Side chains at a nanobody interface with a bacterial DUF2693 protein

The starting design was a nanobody (VHH) that rested all three CDR loops and part of its framework against a bacterial DUF2693 domain-containing protein. Every structure and binding outcome here came from computation rather than experiment.

Target sequence: MKQKKRPASQTEAMKLRWKKRIVFEKGYTEMCAEWMAERLEALTDHLQYGHAAIAYQKQNGDFKLVKATLIYYEAEFHKKYDPTQIEGAVVYWNVDEQRWTTFQMENFMEWRPIV

Starting nanobody: EVQLLESGGGEVQPGGSLRLSCAASGFTVGDYFMSWYRQAPGKQREWVSVINTGGITFYAESVKGRFTISRDNAKNTLYLQMSSLRAEDTAVYYCVRHNLGIGVPTNIDKEYWGQGTLVTVKP

Predicted starting complex, target first:
């Protein structure tokens, strides 16, 4: 098995922490922050096996749209990717720029799988 | 063919309001991330706001609380409601379609831009 899914209660606790951070950092409504946390959880699952287009706001305020993956994470960092350890920064491999970088989860806007 | 036609620009007093429109053709506006950008004379273009396919909106810090992005899918039109306008809001405003939407993303580096509409906030 390539990856063992965490217990559902652990996933729900993780998403609640993310929602609370998103509300605290950006002042979004609870509903919007919940949606963002749900989309982020799905994104972190997808990136471990594929590529995605991700839209987010950079720290300098600009809109950013990137092609991203986590496929190389285990080989690079010698440990399994664990989204429950995300406190704020979401790491990804930028495919076009060929480097690891991050975005803050509260700056997330949306993603779509790339096939 | 994808076309974006902005309108509604003009001169306004400080503290005033203005509503920009962007008529879209060749695609359904609700199917894509749609943005407003602006460019002041002698400055780099600046992202202002985006609305995603689900209707969720995001704003640059400089306009948050003063500007509202919206759309009307029946009219295939994107809007920017601007209020509490300031001198630093003077710019050409552009409507932009990103290649991120309800379908599989292709050519995500390509954007579609309108011609722009000028907003001038009087000193």
């Amino acid at each position: 098995m390539k990856q063992k899914k965490r217990p559902a209660s652990q996933t729900e606790a993780m998403k609640l922490r993310w929602k609370k951070r998103i509300v605290f950092e950006k002042g979004y409504t609870e509903m919007c922050a919940e949606w963002m946390a749900e989309r982020l959880e799905a994104l972190t699952d997808h990136l471990q096996y594929g590529h995605a287009a991700i839209a987010y706001q950079k720290q300098n305020g600009d809109f950013k749209l990137v092609k991203a993956t986590l496929i190389y994470y285990e080989a690079e960092f010698h440990k399994k990717y664990d989204p429950t350890q995300i406190e704020g920064a979401v790491v990804y491999w930028n495919v076009d720029e060929q480097r690891w970088t991050t975005f803050q989860m509260e700056n997330f806007m949306e993603w779509r799988p790339i096939v | 063919e994808v076309q974006l036609l902005e309108s509604g620009g003009g001169e306004v007093q400080p503290g005033g309001s203005l509503r920009l429109s962007c008529a879209a053709s060749g695609f359904t506006v609700g199917d894509y991330f749609m943005s407003w950008y602006r460019q002041a004379p002698g400055k780099q273009r600046e992202w202002v706001s985006v609305i995603n396919t689900g209707g969720i909106t995001f704003y640059a810090e400089s306009v948050k609380g003063r500007f509202t992005i919206s759309r009307d899918n029946a009219k295939n039109t994107l809007y920017l409601q601007m209020s509490s306008l300031r001198a630093e809001d003077t710019a050409v405003y552009y409507c932009v379609r990103h290649n991120l939407g309800i379908g599989v993303p292709t050519n995500i580096d390509k954007e579609y831009w309108g011609q722009g509409t000028l907003v001038t906030v009087k000193p």

Residues are numbered sequentially along each chain, not by an antibody scheme. The binder's Phe33, Trp47, Val50 and His98 covered a largely hydrophobic strand surface formed by target Ala55, Phe63 and Met109. CDR2 reached target Tyr28 and the helix carrying Trp35, while CDR3 lay across target Ala53, Leu65 and Arg112. Each trial was built on and compared with the working design, the best found up to that point.

In trial 1, introducing G101D+P105W was predicted to impair binding severely. In CDR3, Gly101 had made a backbone hydrogen bond to target Arg112, whereas aspartate found no lasting partner. Replacing Pro105 with tryptophan exchanged target Ala53 and Arg112 for Lys67 and Ile114, and the binder shifted. Loosening the hold on Arg112 may have been costly.

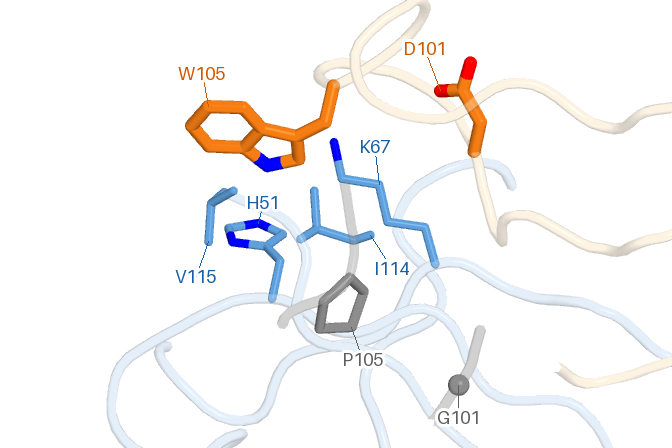
G101D+P105W near target Lys67 and Ile114, with old side chains gray, new ones orange and target residues blue. Here and below, any dashes link polar atoms that lie close in one sampled model; a bond that most other predictions lack is treated as absent in the text.

Under F58R+H98I, in trial 2, the modelled interface became much weaker. Phe58 in CDR2 had rested on target Tyr28 and Met109, and His98 in CDR3 on target Phe63. The variant could not be placed reliably. A charge on that nonpolar surface was a plausible cause, though neither mutation was tested alone.

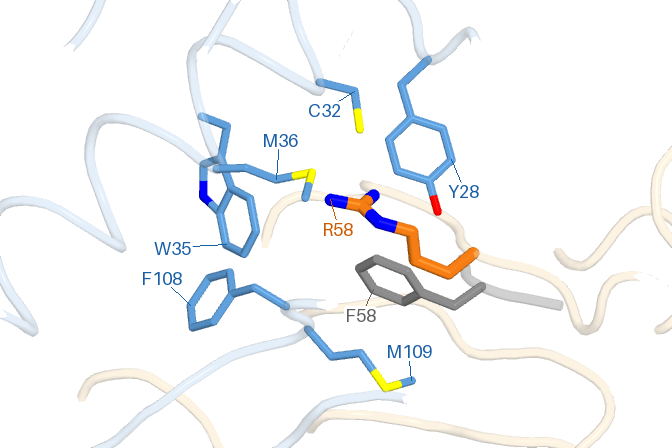
F58R beside target Tyr28 and Met109.

Once G101N+G103Y was in the sequence, in trial 3, predicted affinity was about unchanged. Binder Asn101 only grazed target Arg112, and the new tyrosine found no steady partner. The binder shifted, bringing its Asn52 against target Trp35 and into a hydrogen bond with the Met109 backbone, which perhaps offset the losses. The pair was not kept.

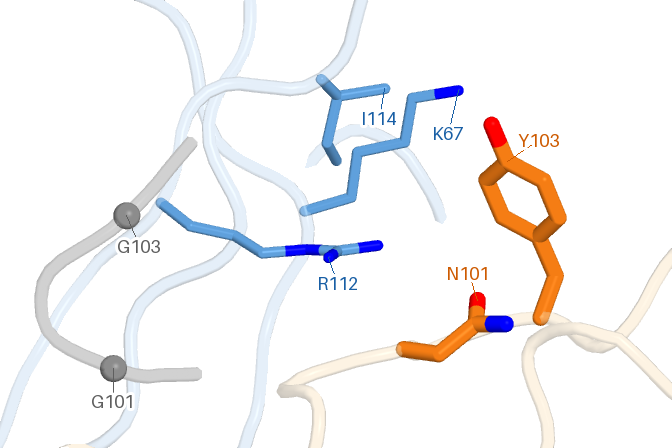
G101N+G103Y near target Lys67, Arg112 and Ile114.

Trial 4 introduced F58V+L100Y, which greatly impaired predicted binding. No dependable pose emerged. Valine may have been too short to replace the Phe58 ring against target Tyr28 and Met109, and tyrosine too large where CDR3's Leu100 had met target Leu65 and Arg112.

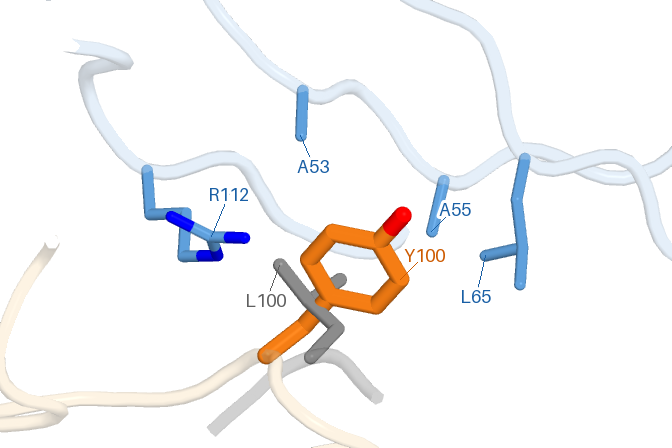
L100Y among target Ala53, Ala55, Leu65 and Arg112.

With L100W alone, in trial 5, the computed interface became far weaker. This single change left the binder without a credible placement, suggesting that the site beside target Leu65 accommodated a branched aliphatic side chain but not a broad, rigid ring.

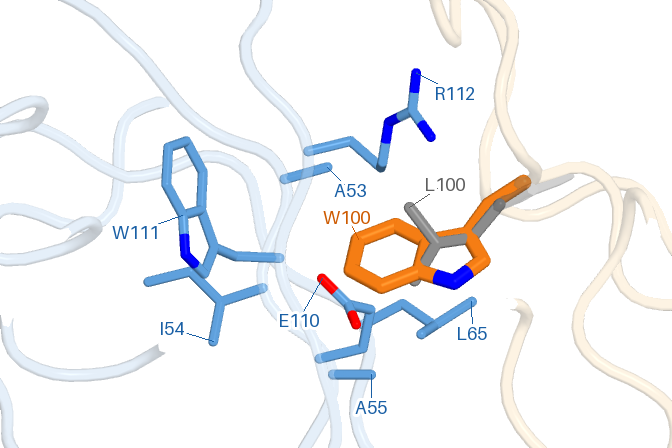
L100W among target Ala53, Leu65, Trp111 and Arg112.

With F58Y+I102V in place, in trial 6, expected affinity stayed about the same. Binder Tyr58 still lay on target Met109, though no longer on Tyr28, and binder Ile102 had only brushed target Arg112, leaving little to lose by shortening it. Neither mutation was retained.

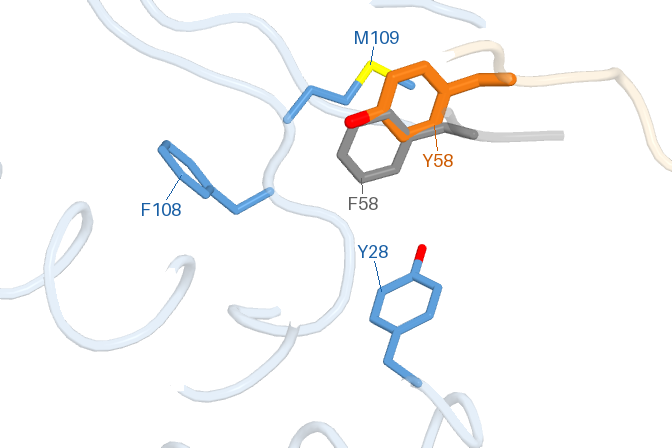
F58Y beside target Tyr28, Phe108 and Met109.

When introduced in trial 7, F33W+V50K sharply impaired modelled binding. Phe33 in CDR1 had contacted target Ala55 and Glu110, and Val50 in CDR2 target Phe63 and Met109. The pose became uncertain, plausibly because the larger ring crowded the interface or because lysine's charge was costly to bury.

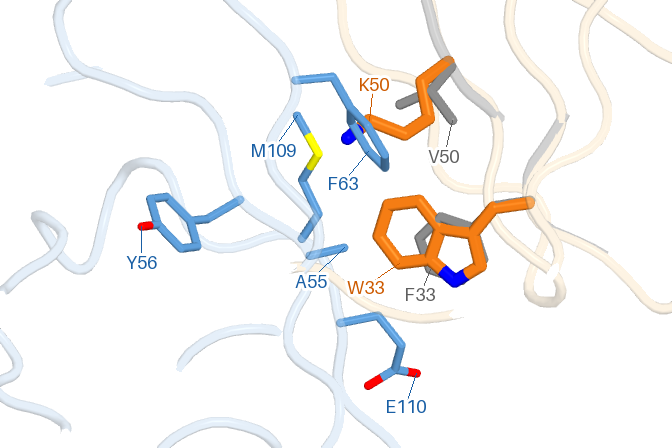
F33W+V50K overlaid on the earlier pose, near target Ala55, Phe63 and Met109.

Under I108R, in trial 8, the predicted interface became much weaker. Ile108 in CDR3 had lain against target Ala53, Leu65, Val66 and Lys67, while arginine made no persistent contact. Uncompensated loss of packing, perhaps with repulsion from Lys67, could explain the result.

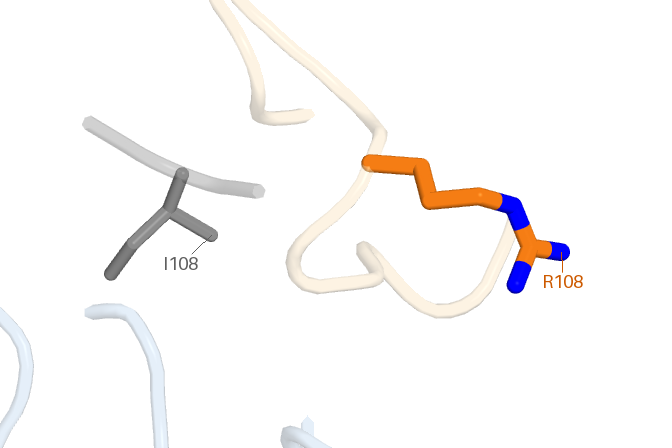
I108R, with no target residue close enough to be drawn.

Once N99Q+I108T was present, in trial 9, predicted affinity was higher. Threonine also gave up the Ile108 packing, but binder Gln99 gained a backbone hydrogen bond to target Arg112. Binder Phe33 reached target Met109, and binder Asn52 engaged target Trp35 and the Met109 backbone. Those Phe33 and Asn52 contacts had appeared without net benefit in trials 1 and 3, so the new Arg112 bond may have mattered, although neither mutation was isolated. This became the working design.

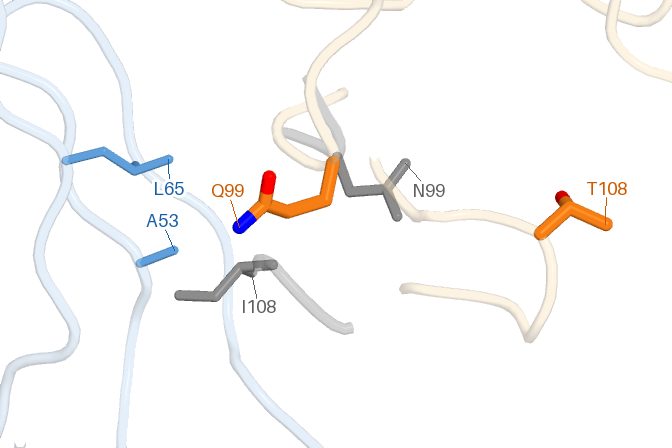
N99Q+I108T near target Ala53 and Leu65.

Introducing F33Y+F58Y in trial 10 was predicted to impair binding greatly. Binder Tyr33 hydrogen-bonded to target Glu110, but the pose moved, and binder residues 33, 47 and 50 all lost target Met109. Binder Tyr58 kept that contact and had been tolerated earlier, so suspicion fell on the hydroxyl at 33. A new hydrogen bond need not repay lost packing.

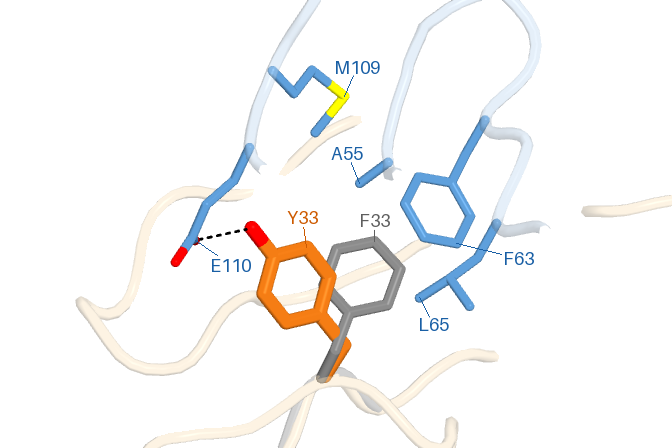
F33Y among target Ala55, Phe63, Met109 and Glu110.

Under T53H+L100R, in trial 11, the modelled interface weakened drastically. Thr53 in CDR2 had been hydrogen-bonded to target Glu110, while binder Leu100 nestled among target Ala53, Leu65, Glu110 and Trp111. No reliable pose remained, consistent with both sites disfavoring larger side chains.

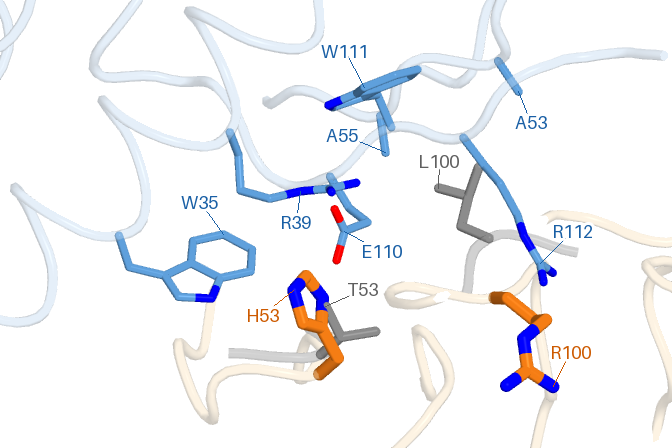
T53H+L100R overlaid on the earlier pose, near target Trp35, Glu110 and Arg112.

With F58K+P105E in the sequence, in trial 12, computed affinity was far lower. Binder Phe58 had covered target Met109, and binder Pro105 had touched target Arg112 and Val115. The variant's placement was unresolved, but charged residues were probably poor substitutes for this nonpolar packing.

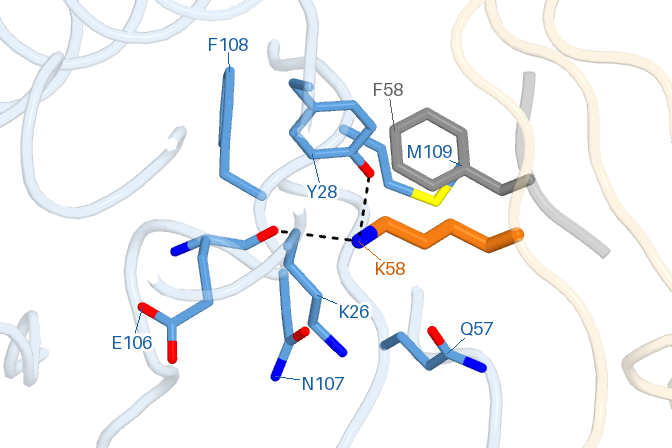
F58K near target Lys26, Tyr28 and Met109.

Trial 13 introduced G101S+I102V, which impaired predicted binding. Both CDR3 positions lost their backbone hydrogen bonds to target Arg112. Side chains influence backbone shape, so the substitutions may have disturbed the loop geometry that presented those bonds.

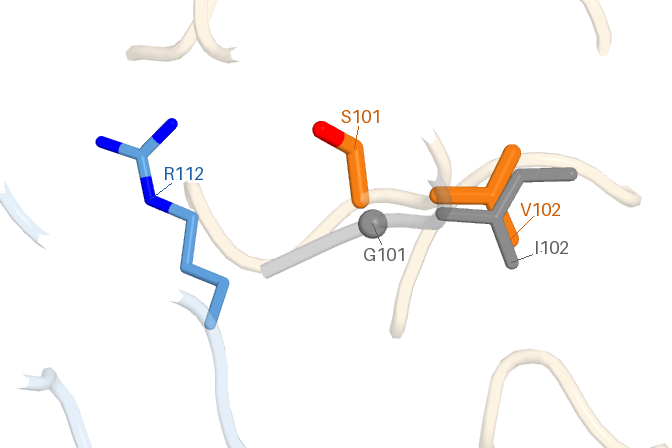
G101S+I102V beside target Arg112.

Under I56N+G101D, in trial 14, the computed interface became far weaker. Ile56 in CDR2 had leaned on target Tyr28, Cys32, Trp35 and Met36, and binder Gly101 had bonded to target Arg112. Without a trustworthy pose the cause stayed open, though aspartate at 101 had now featured in two large losses.

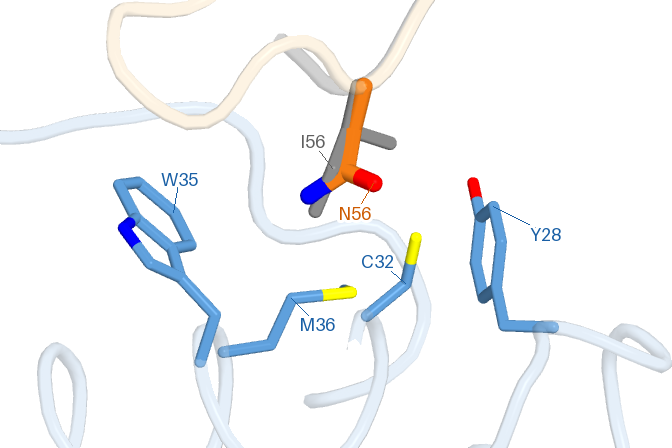
I56N overlaid on the earlier pose, near target Tyr28, Cys32, Trp35 and Met36.

Once N52L+I102L was in place, in trial 15, expected affinity was much lower. Leucine at binder position 52, lacking asparagine's amide, lost the hydrogen bond to the target's Met109 backbone and the packing on Trp35. Binder Leu102 also lost the backbone bond to target Arg112. Added hydrophobicity apparently could not replace these directional interactions.

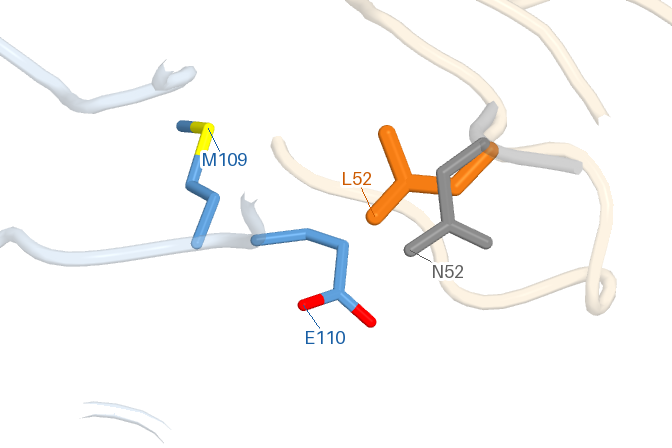
N52L beside target Met109 and Glu110.

When introduced in trial 16, I56G+H98F improved predicted binding. Binder Phe98 spanned target Phe63 and Leu65, where histidine had reached only Phe63, plausibly a better match for this hydrophobic patch. Glycine surrendered most of the Ile56 packing but may have let CDR2 resettle: binder Thr53 met target Trp35, and binder Thr57 made a backbone hydrogen bond to target Tyr28. Both mutations entered the working design, their separate contributions unknown.

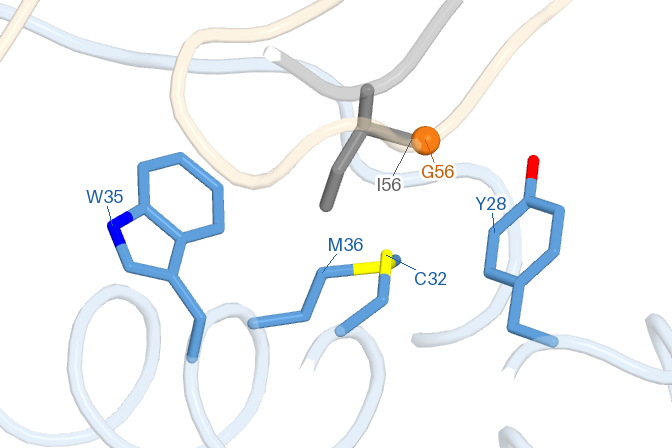
I56G near target Tyr28, Cys32, Trp35 and Met36.

Under G55Q+I102V, in trial 17, the modelled interface became much weaker. Position 55 in CDR2 only skimmed target Cys32 before and after. At binder position 102, valine traded packing on target Arg39 for a backbone bond to Arg112. Meanwhile binder Gln99 lost its own Arg112 bond and binder Thr53 left target Trp35, so the harm may have been spread across both loops.

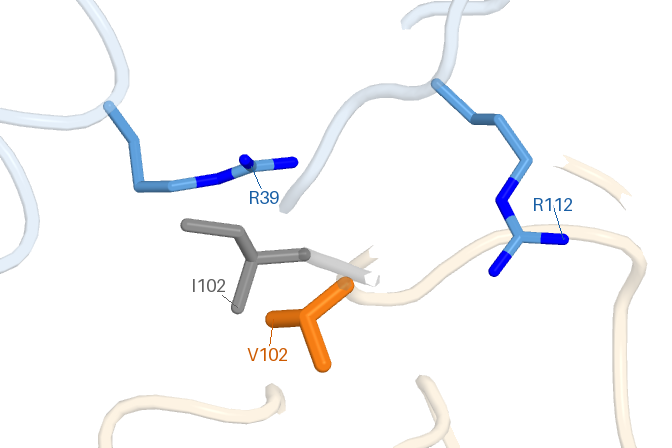
I102V near target Arg39 and Arg112.

With I102R in the sequence, in trial 18, predicted affinity fell steeply. Binder Ile102 had rested against target Arg39, whereas arginine held no stable contact. Repulsion between the two positive side chains was a reasonable explanation.

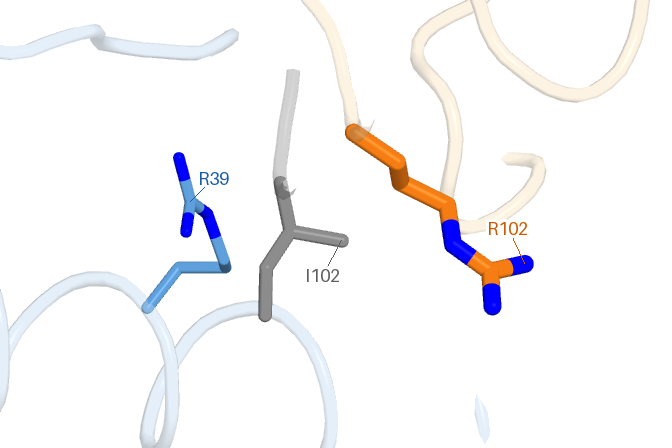
I102R beside target Arg39.

Introducing F33L in trial 19 improved computed binding. Leucine kept target Met109 and Glu110 while releasing Ala55 and Phe63. Binder Thr53 gained a hydrogen bond to target Trp35, and binder Leu100 regained target Ala53, suggesting that the smaller residue let its neighbors seat more closely. The mutation was kept.

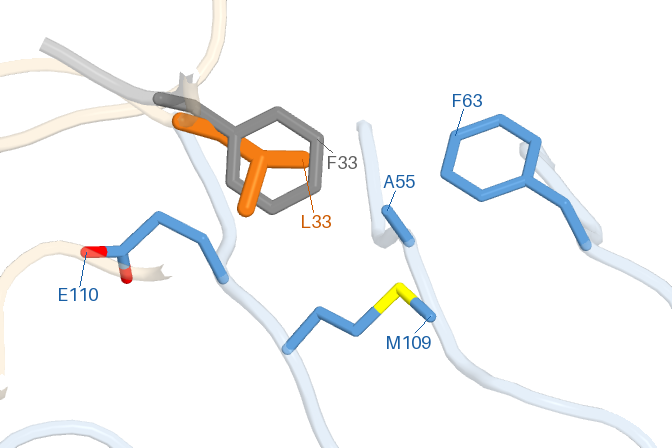
F33L among target Ala55, Phe63, Met109 and Glu110.

The best design overall carried F33L+I56G+H98F+N99Q+I108T. It was predicted to bind far better than the start, with a confidently modelled interface.

Final nanobody: EVQLLESGGGEVQPGGSLRLSCAASGFTVGDYLMSWYRQAPGKQREWVSVINTGGGTFYAESVKGRFTISRDNAKNTLYLQMSSLRAEDTAVYYCVRFQLGIGVPTNTDKEYWGQGTLVTVKP

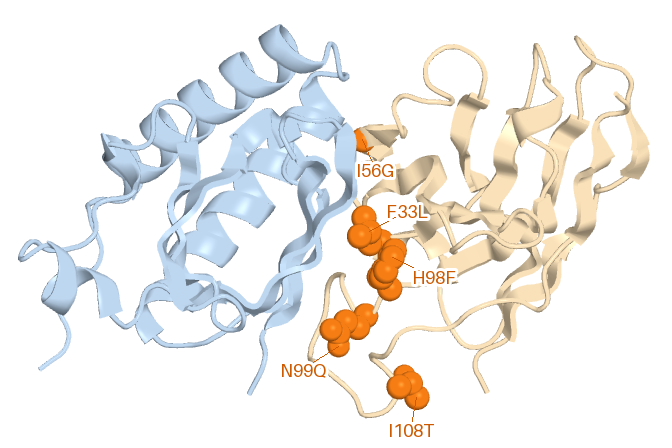
The final complex, with the target pale blue, the binder pale orange and side chains that differ from the start as orange spheres.

Taken together, the predictions favored closely fitted nonpolar side chains over target Phe63, Leu65 and Met109. On the binder, that meant leucine at 33 and 100, Trp47, Val50, an aromatic ring at 58, and Phe98 accompanied by Gly56. Around this core they favored small polar residues in CDR2, with Asn52 bonding to the target's Met109 backbone and Thr53 to target Trp35 and Glu110. In CDR3 they favored Gln99, introduced with Thr108, bonding to target Arg112, along with Gly101 for backbone bonds to target Arg39 and Trp111, and Ile102 against target Trp35 and Arg39.

The clearest things to avoid in the modelled binder were tryptophan at 100 and arginine at 102 or 108, each tested alone. Paired mutations also argued, less directly, against larger rings at 33, positive charge at 50, 58 or 100, aspartate at 101, and removing the amide at 52.